User: What is the target, and where does the binder sit?

Expert: It is a DUF4279 domain-containing protein from Pseudomonadota. The site is mostly strands, with hydrophobic side chains among polar and positively charged ones, plus adjoining loops. Everything said here about structure and binding comes from prediction, not experiment.

User: The binder is a nanobody, and both chains are numbered sequentially.
Target: MITTVNQDDCLDYFVVVHGIDPQTYERMAVHFECRRGGVRPTDQSRFISIPVTVGTLGSTLAWVKTELNGRHYELHLIVSVATNLSWGEVLIPAQIALLAGQAEAAIKIVFQLKRT
Starting binder: DVQLVESGGGLVQPGGSLRLSCAASGRTFSINAMGWFRQAPGKAREFVVAINEDFIASDAVSLEGRFTISRDNAKNTVYLQINSLRPEDTAVYYCASLRRGSLYGHIRPEDVDYWGQGTLVTVSS

The two are predicted to dock like this:
Amino acid sequence: MITTVNQDDCLDYFVVVHGIDPQTYERMAVHFECRRGGVRPTDQSRFISIPVTVGTLGSTLAWVKTELNGRHYELHLIVSVATNLSWGEVLIPAQIALLAGQAEAAIKIVFQLKRT
Amino acid sequence: DVQLVESGGGLVQPGGSLRLSCAASGRTFSINAMGWFRQAPGKAREFVVAINEDFIASDAVSLEGRFTISRDNAKNTVYLQINSLRPEDTAVYYCASLRRGSLYGHIRPEDVDYWGQGTLVTVSS
């Protein structure tokens, strides 16, 4: 379980696949029933952002590695932390780090201001 | 403070196009991301599309290829090109500056720092 030191923080997790073409985007969007994503304006490549839980992370990463084998893409595990403090700590359990490493997914932590 | 002023709304026929503009003024250096929401009659205000320094993000509506956001940093202006307009696109379109720079998650009205006044788009049936 990914945790922070402040229990009022809001945590969201996503598997994000950057650098994919529109056909790949569409296959993934249909498979995951998720059309959250966008375009990188500099090269017009697409990305998809797949919401995950601790329970679905492994299968999501495995599917992406299998389905996109041989293609160029960037794979990220995004940990989004919404906090009302100017500082914080994020604990990534070893099992999560292992899953990400096996999938060659970079872990990106994104801090955002939680406003009331 | 940041002020956002929309323009470009109007009455169009189905299949037509509109280009909405949103000019930002004030403390624009503090804006991390900008985007568009819309509110159809009797409906909640919903996210359409947003842009930050790195990429453009959207949900299913904008990914149908009909909605395109662009940004002119020199003018602190974002644009929304809406093509192939349908009656269900009828709504007040709101420009928004977001309190967050990250666009990976679901973007909600609660993520907005400043709203524009809105510009009405009516697609006649």

Binder A57, in CDR2, grazes target G37, G38 and F47. Is predicted binding diminished in the A57V mutant?

Expert: No, it is predicted to be about the same. Valine rests against target G37 and F47, and binder F55 reaches target R40, without evident benefit. The starting design remains the parent sequence.

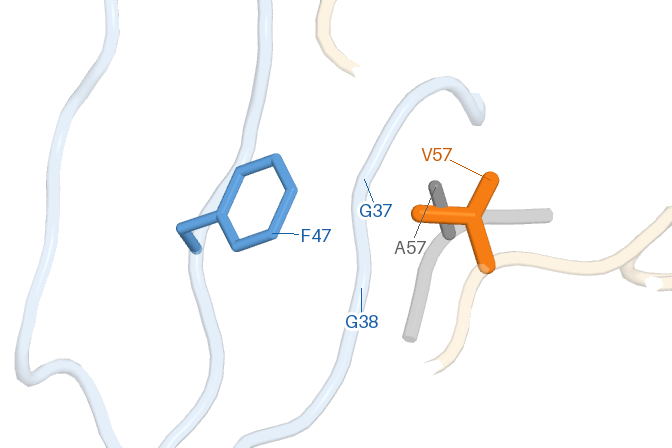
A57V beside target G37, G38 and F47, with the old side chain gray, the new one orange and target residues blue. In every panel, a dashed line is a polar contact in that particular model; the text goes by what most predictions agree on, which may be fewer bonds.

User: L103, in CDR3, has no stable contact with the target. Should I expect L103F to boost binding?

Expert: No, expect a decline. The mutant cannot be placed reliably on the target, so contacts offer no explanation. Leucine stays.

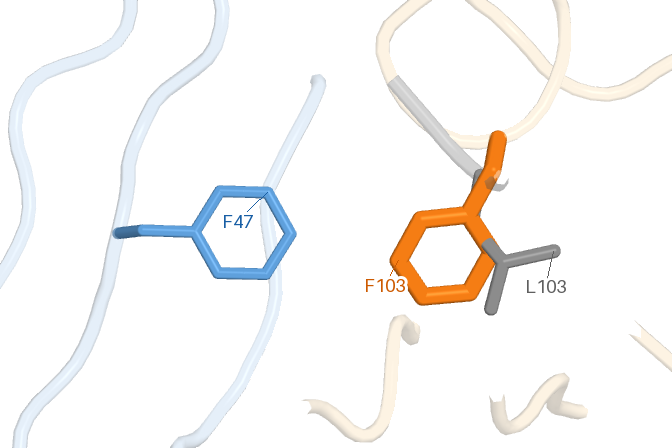
L103F with target F47.

User: S58 makes a backbone hydrogen bond with target G37, and CDR3's R100 hydrogen-bonds to and lies against target Q112. Estimate whether S58G with R100T improves, impairs or maintains binding.

Expert: It likely maintains it. Glycine preserves the backbone bond, which needs no side chain, while threonine touches target Q112 without hydrogen-bonding. Neither original side chain seems essential here, but neither substitution is kept.

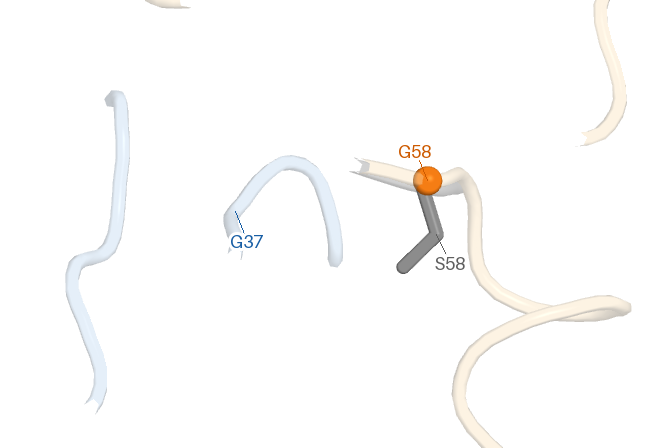
S58G with target G37.

User: CDR2's D54 skims target R40 and P41. CDR3's Y104 lies against target V16, F47 and I78 and hydrogen-bonds to H18, K108 and, by backbone, S49. How does predicted binding shift, if at all, with D54E and Y104W?

Expert: It shifts upward in the prediction. Glutamate leans on target R40 and forms a salt bridge with it. Tryptophan gives up the tyrosine's hydrogen bonds and covers target V16, H18, F47 and I78. Binder G105 now bonds by backbone to target S49, and binder R108 pairs with target D12. Longer acidic reach and a broader ring may both help, but their effects cannot be separated. Both enter the parent sequence.

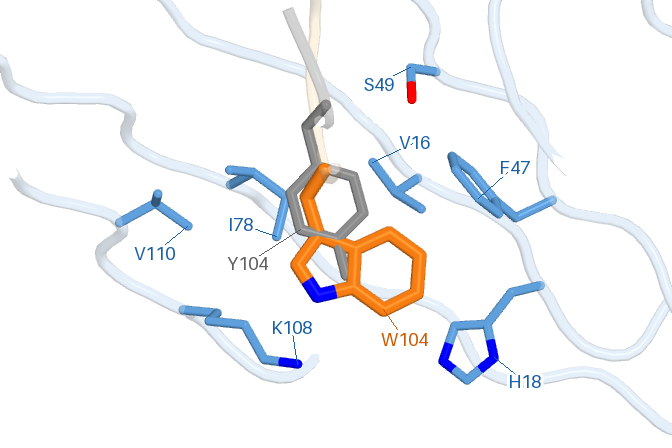
Y104W among target V16, H18, F47, S49, I78, K108 and V110.

User: CDR2's F55 now rests on target R40 and F47. Is modelled binding diminished with F55Y?

Expert: Yes, the model has it diminished. Tyrosine retains both contacts and adds a hydrogen bond to target R40, but binder E54 stops leaning on that arginine. The polar group may disturb this arrangement, so phenylalanine stays.

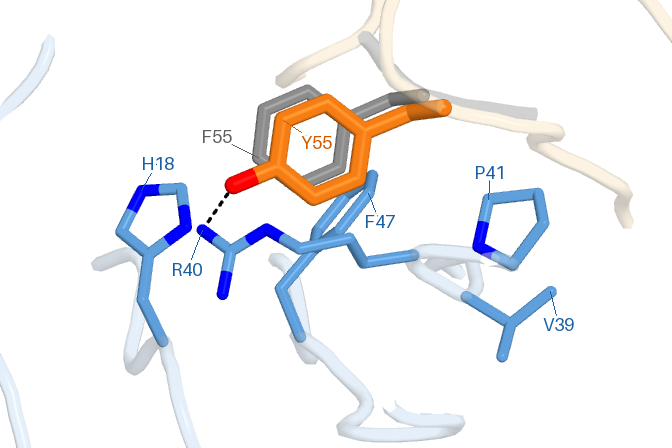
F55Y near target H18, V39, R40, P41 and F47.

User: In this parent sequence, A57 still only brushes target G37, G38 and F47. Should I expect a boost from A57V here?

Expert: No, a decline is expected. Valine again meets target G37 and F47, but the binder loses its G105 bond to target S49 and its R108 bridge to target D12. The extra bulk may nudge CDR3 out of place in this background. Alanine stays.

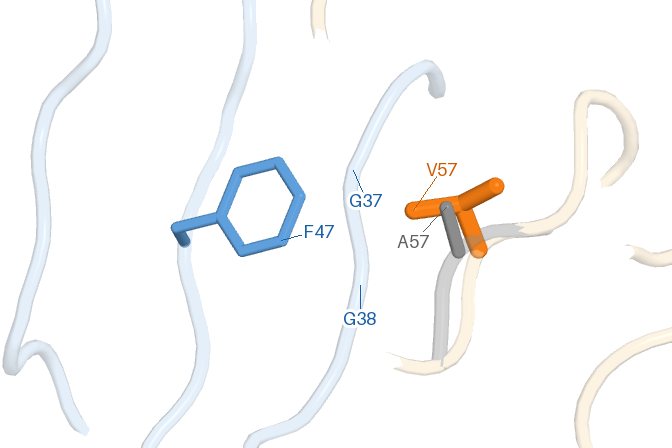
A57V next to target G37, G38 and F47.

User: S58 has its backbone bond to target G37. Estimate whether S58P improves, impairs or maintains binding.

Expert: It likely impairs it. The bond disappears, leaving only glancing contact with target G37 and G38. Unlike serine and glycine, proline has no backbone NH to donate, which could explain the difference. It is not kept.

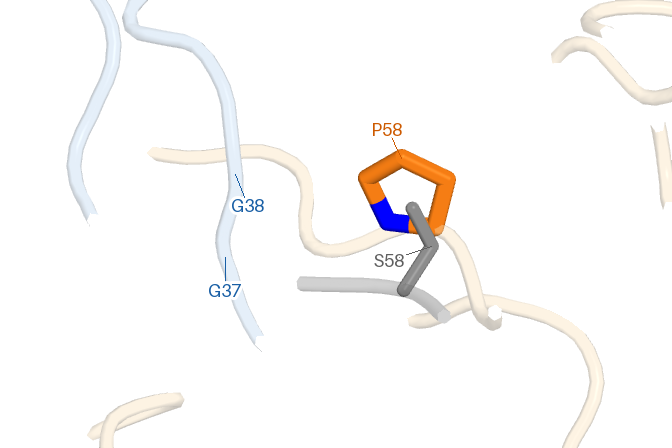
S58P beside target G37 and G38.

User: L103 now grazes target F47, and CDR3's G105 bonds by backbone to target S49. Can you tell me how computed binding shifts with L103F and G105D?

Expert: Computed binding shifts sharply downward. F103 finds no lasting contact, and D105 merely brushes target R36, without the S49 bond. Binder R99 and S102 also come off target R115 and V110. The loop may need glycine's small size or flexibility, though this mutant alone cannot assign blame. Both are dropped.

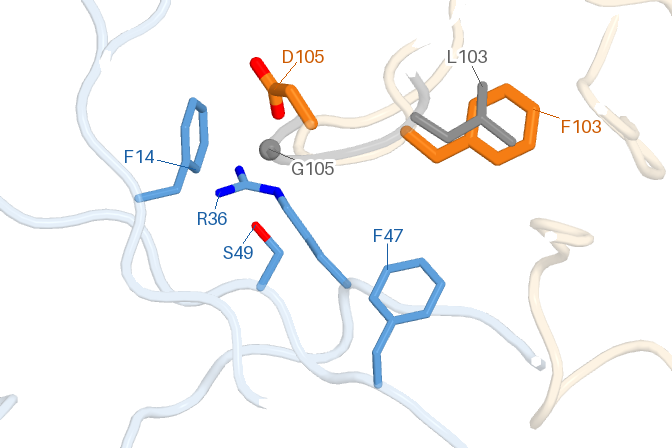
G105D and L103F with target F14, R36, F47 and S49.

User: CDR2's I56 bonds backbone to backbone with target V39 and lies against P41. Is predicted binding diminished with I56T?

Expert: Yes, it is predicted to be greatly diminished. Threonine holds the backbone bond but loses the contact with target P41. Its hydroxyl probably suits that nonpolar ring poorly, and a new salt bridge from binder E64 to target R46 does not compensate. Isoleucine stays.

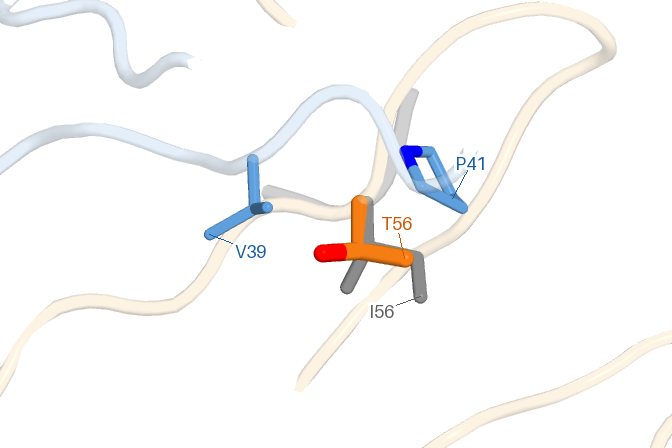
I56T with target V39 and P41.

User: With L103 grazing target F47, should I expect L103F alone to boost binding in this parent sequence?

Expert: Yes, a boost is likely. Phenylalanine itself still only skims target F47. Elsewhere, binder N32 and the R100 backbone gain hydrogen bonds to target Q112, and binder F55 regains target H18, although some CDR3 packing is lost. The benefit may be indirect, through loop shape, and it depends on background, since this substitution hurts the starting design. It also points to G105D as the trouble in the double mutant. L103F joins the parent sequence.

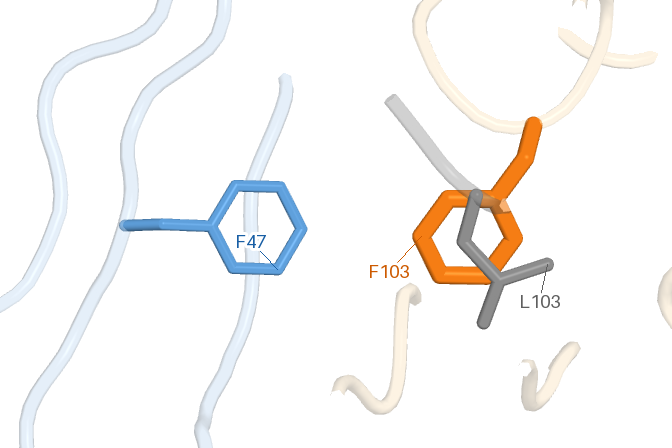
L103F near target F47.

User: W104 covers target F14, V16, F47 and I78 and bonds by backbone to S49. Y114, ending CDR3, lies against and hydrogen-bonds to target R115. Estimate whether W104M with Y114E improves, impairs or maintains binding.

Expert: It likely impairs it. Methionine touches target V16, H18 and F47 and keeps the S49 bond, but leaves F14 and I78. Glutamate makes no stable contact, despite being opposite in charge to target R115. Losing either ring could be responsible, and neither substitution is kept.

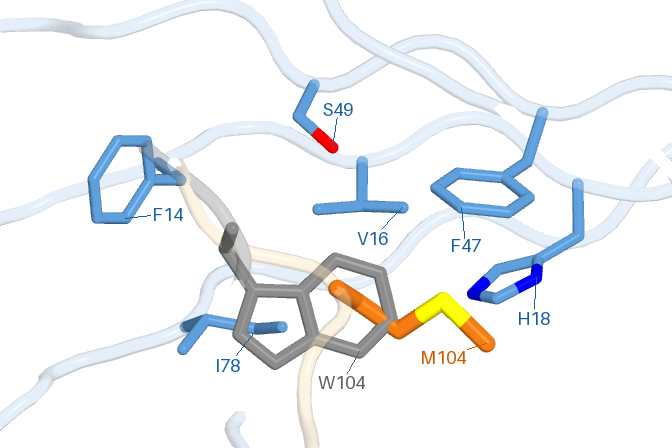
W104M among target F14, V16, H18, F47, S49 and I78.

User: A57 now lightly touches target G37 and F47. How does predicted binding shift with A57V in this background?

Expert: The prediction shifts far downward. Valine presses on target F47, while binder N32 and R100 lose their bonds to target Q112, though binder G101 gains one. Tolerated in the starting design, the larger side chain seems to conflict with how the later parent sequences sit. Alanine stays.

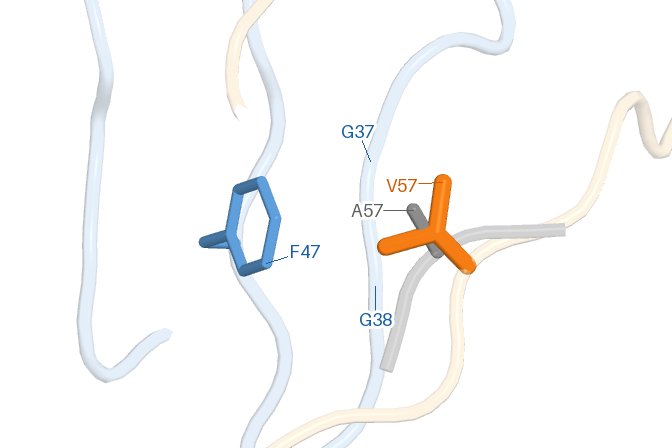
A57V with target G37, G38 and F47.

User: F55 lies against target H18, R40 and F47. Is modelled binding diminished with F55E?

Expert: Yes, the modelled loss is large. Glutamate hydrogen-bonds to target H18 and still touches F47, but binder E54 loses both its packing and its salt bridge with target R40. Together with F55Y, this suggests that a wholly nonpolar ring suits the spot and supports its neighbor. Phenylalanine stays.

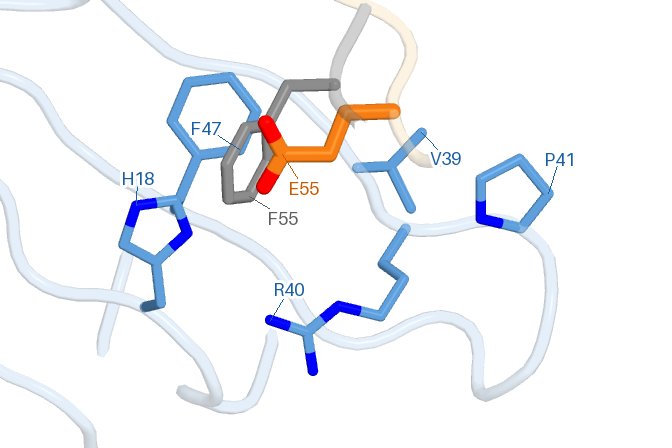
F55E near target H18, V39, R40, P41 and F47.

User: I56 now packs against target V39 and P41, with its backbone bond to V39. Should I expect I56V to boost binding?

Expert: No, expect little change. Valine preserves all these contacts. It is shaped much like threonine, so nonpolar character appears to matter more than length here. The parent sequence keeps isoleucine.

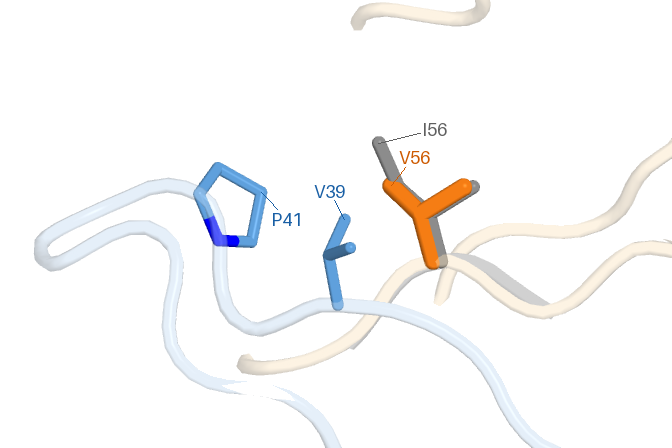
I56V beside target V39 and P41.

User: CDR3's R99 rests on target Q112. Estimate whether R99Y improves, impairs or maintains binding.

Expert: It likely improves it. Tyrosine lies against target Q112 and K114, and binder D113 trades packing on target R115 for a salt bridge. Removing a positive charge near target K114 and R115 plausibly eases repulsion, while the ring offers a surface for the lysine's long chain. R99Y enters the parent sequence.

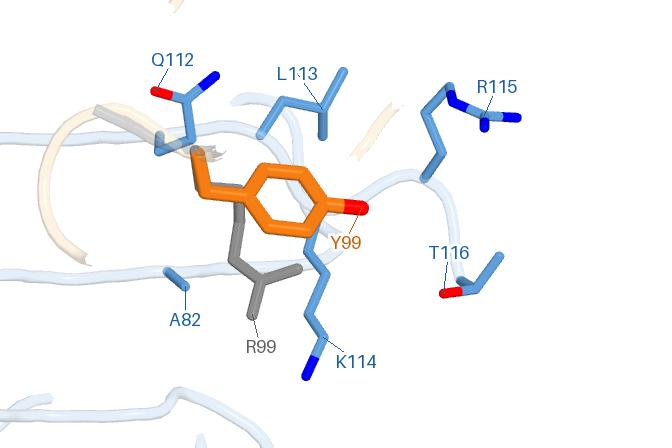
R99Y with target A82, Q112, L113, K114, R115 and T116.

User: F103 makes only slight contact with target F47. Could you tell me how computed binding shifts with F103D?

Expert: It shifts steeply downward in the computation. Aspartate forms a salt bridge with target K108, but the binder changes position. Binder Y99 leaves target K114, binder W104 leaves target V16, and the R100 backbone bond to target Q112 breaks. The new charge may draw the loop from a better arrangement, or the ring may have been supporting it. Phenylalanine stays.

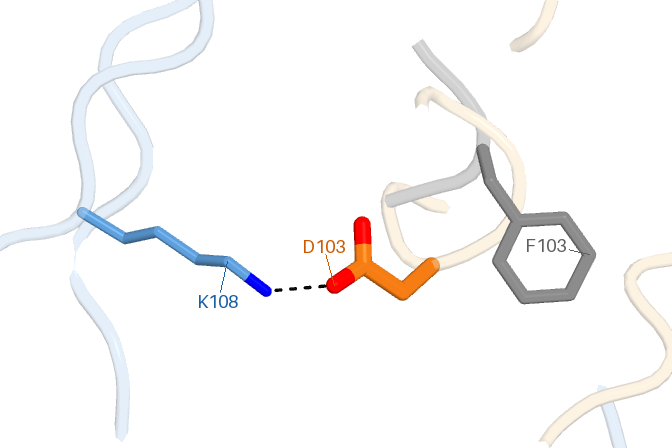
F103D with target K108, the old binder superposed on the new pose.

User: I56 bonds by backbone to target V39 and touches V39 and P41. Is predicted binding diminished with I56P?

Expert: Yes, it is predicted to fall greatly, and no dependable pose emerges. Proline is nonpolar, but its missing NH and constrained backbone probably prevent pairing with the target strand. It is not kept.

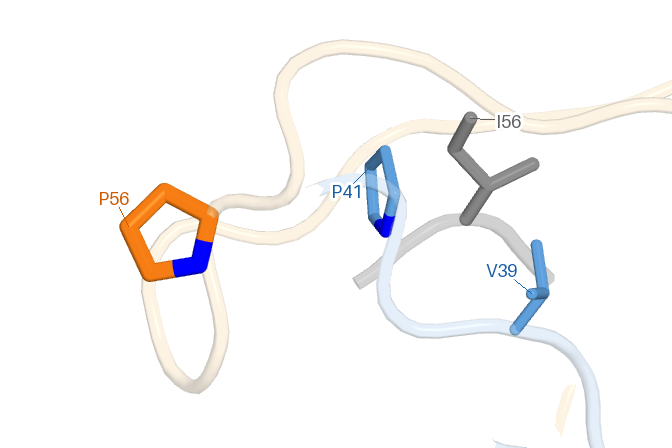
I56P with target V39 and P41, the mutant overlaid on the earlier design's pose.

User: CDR2's D59 just brushes target R36. Should I expect D59Q to boost binding?

Expert: No, expect a steep decline. The mutant's placement is too uncertain to read contacts from. The negative charge might complement target R36 or stabilize CDR2, but so slight a contact does not explain the result. Aspartate stays.

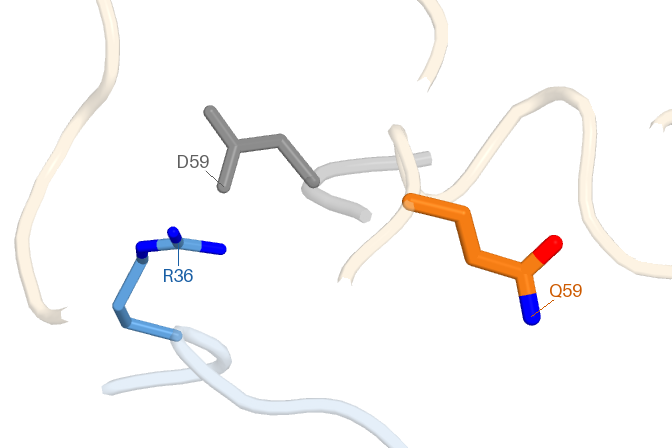
D59Q with target R36, the mutant overlaid on the earlier design's pose.

User: Which design comes out best overall?

Expert: The one carrying D54E, R99Y, L103F and Y104W. It is predicted to bind far better than the starting design, with a confidently modelled interface.
Final binder: DVQLVESGGGLVQPGGSLRLSCAASGRTFSINAMGWFRQAPGKAREFVVAINEEFIASDAVSLEGRFTISRDNAKNTVYLQINSLRPEDTAVYYCASLYRGSFWGHIRPEDVDYWGQGTLVTVSS

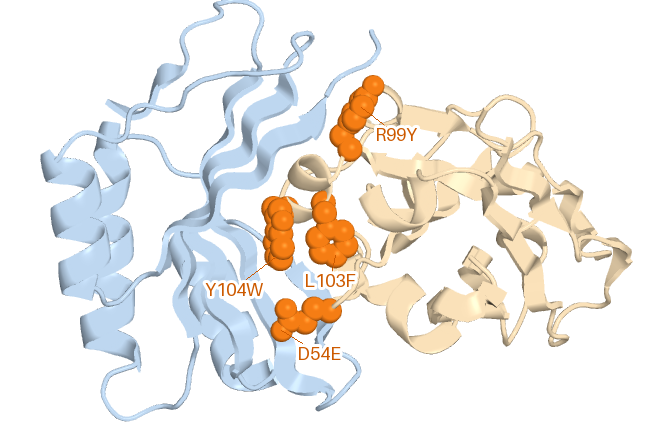
The final complex, with the target pale blue, the binder pale orange and side chains that differ from the start as orange spheres.

User: What does this target want from a binder?

Expert: The predictions favor a CDR2 that pairs backbone to backbone with target V39 and G37, through binder positions 56 and 58. Position 56 also needs a nonpolar side chain, isoleucine or valine, against target P41. Alongside, they favor phenylalanine at 55 against target H18, R40 and F47, small alanine at 57, and aspartate retained at 59.

The best design places tryptophan at 104 over target F14, V16, F47 and I78, and glutamate at 54 against target R40, though these are only assessed together. With both present, phenylalanine is favored at 103. Around target Q112, K114 and R115, tyrosine is preferred to arginine at 99, with binder N32, R100, D113 and Y114 completing the contacts.

The predictions argue against proline at 56 or 58, polar groups at 55 or 56, extra bulk at 57, and aspartate at 103 or, probably, 105. A new hydrogen bond or salt bridge is not expected to help if it costs the surrounding packing, and a substitution's effect can reverse when the parent sequence changes.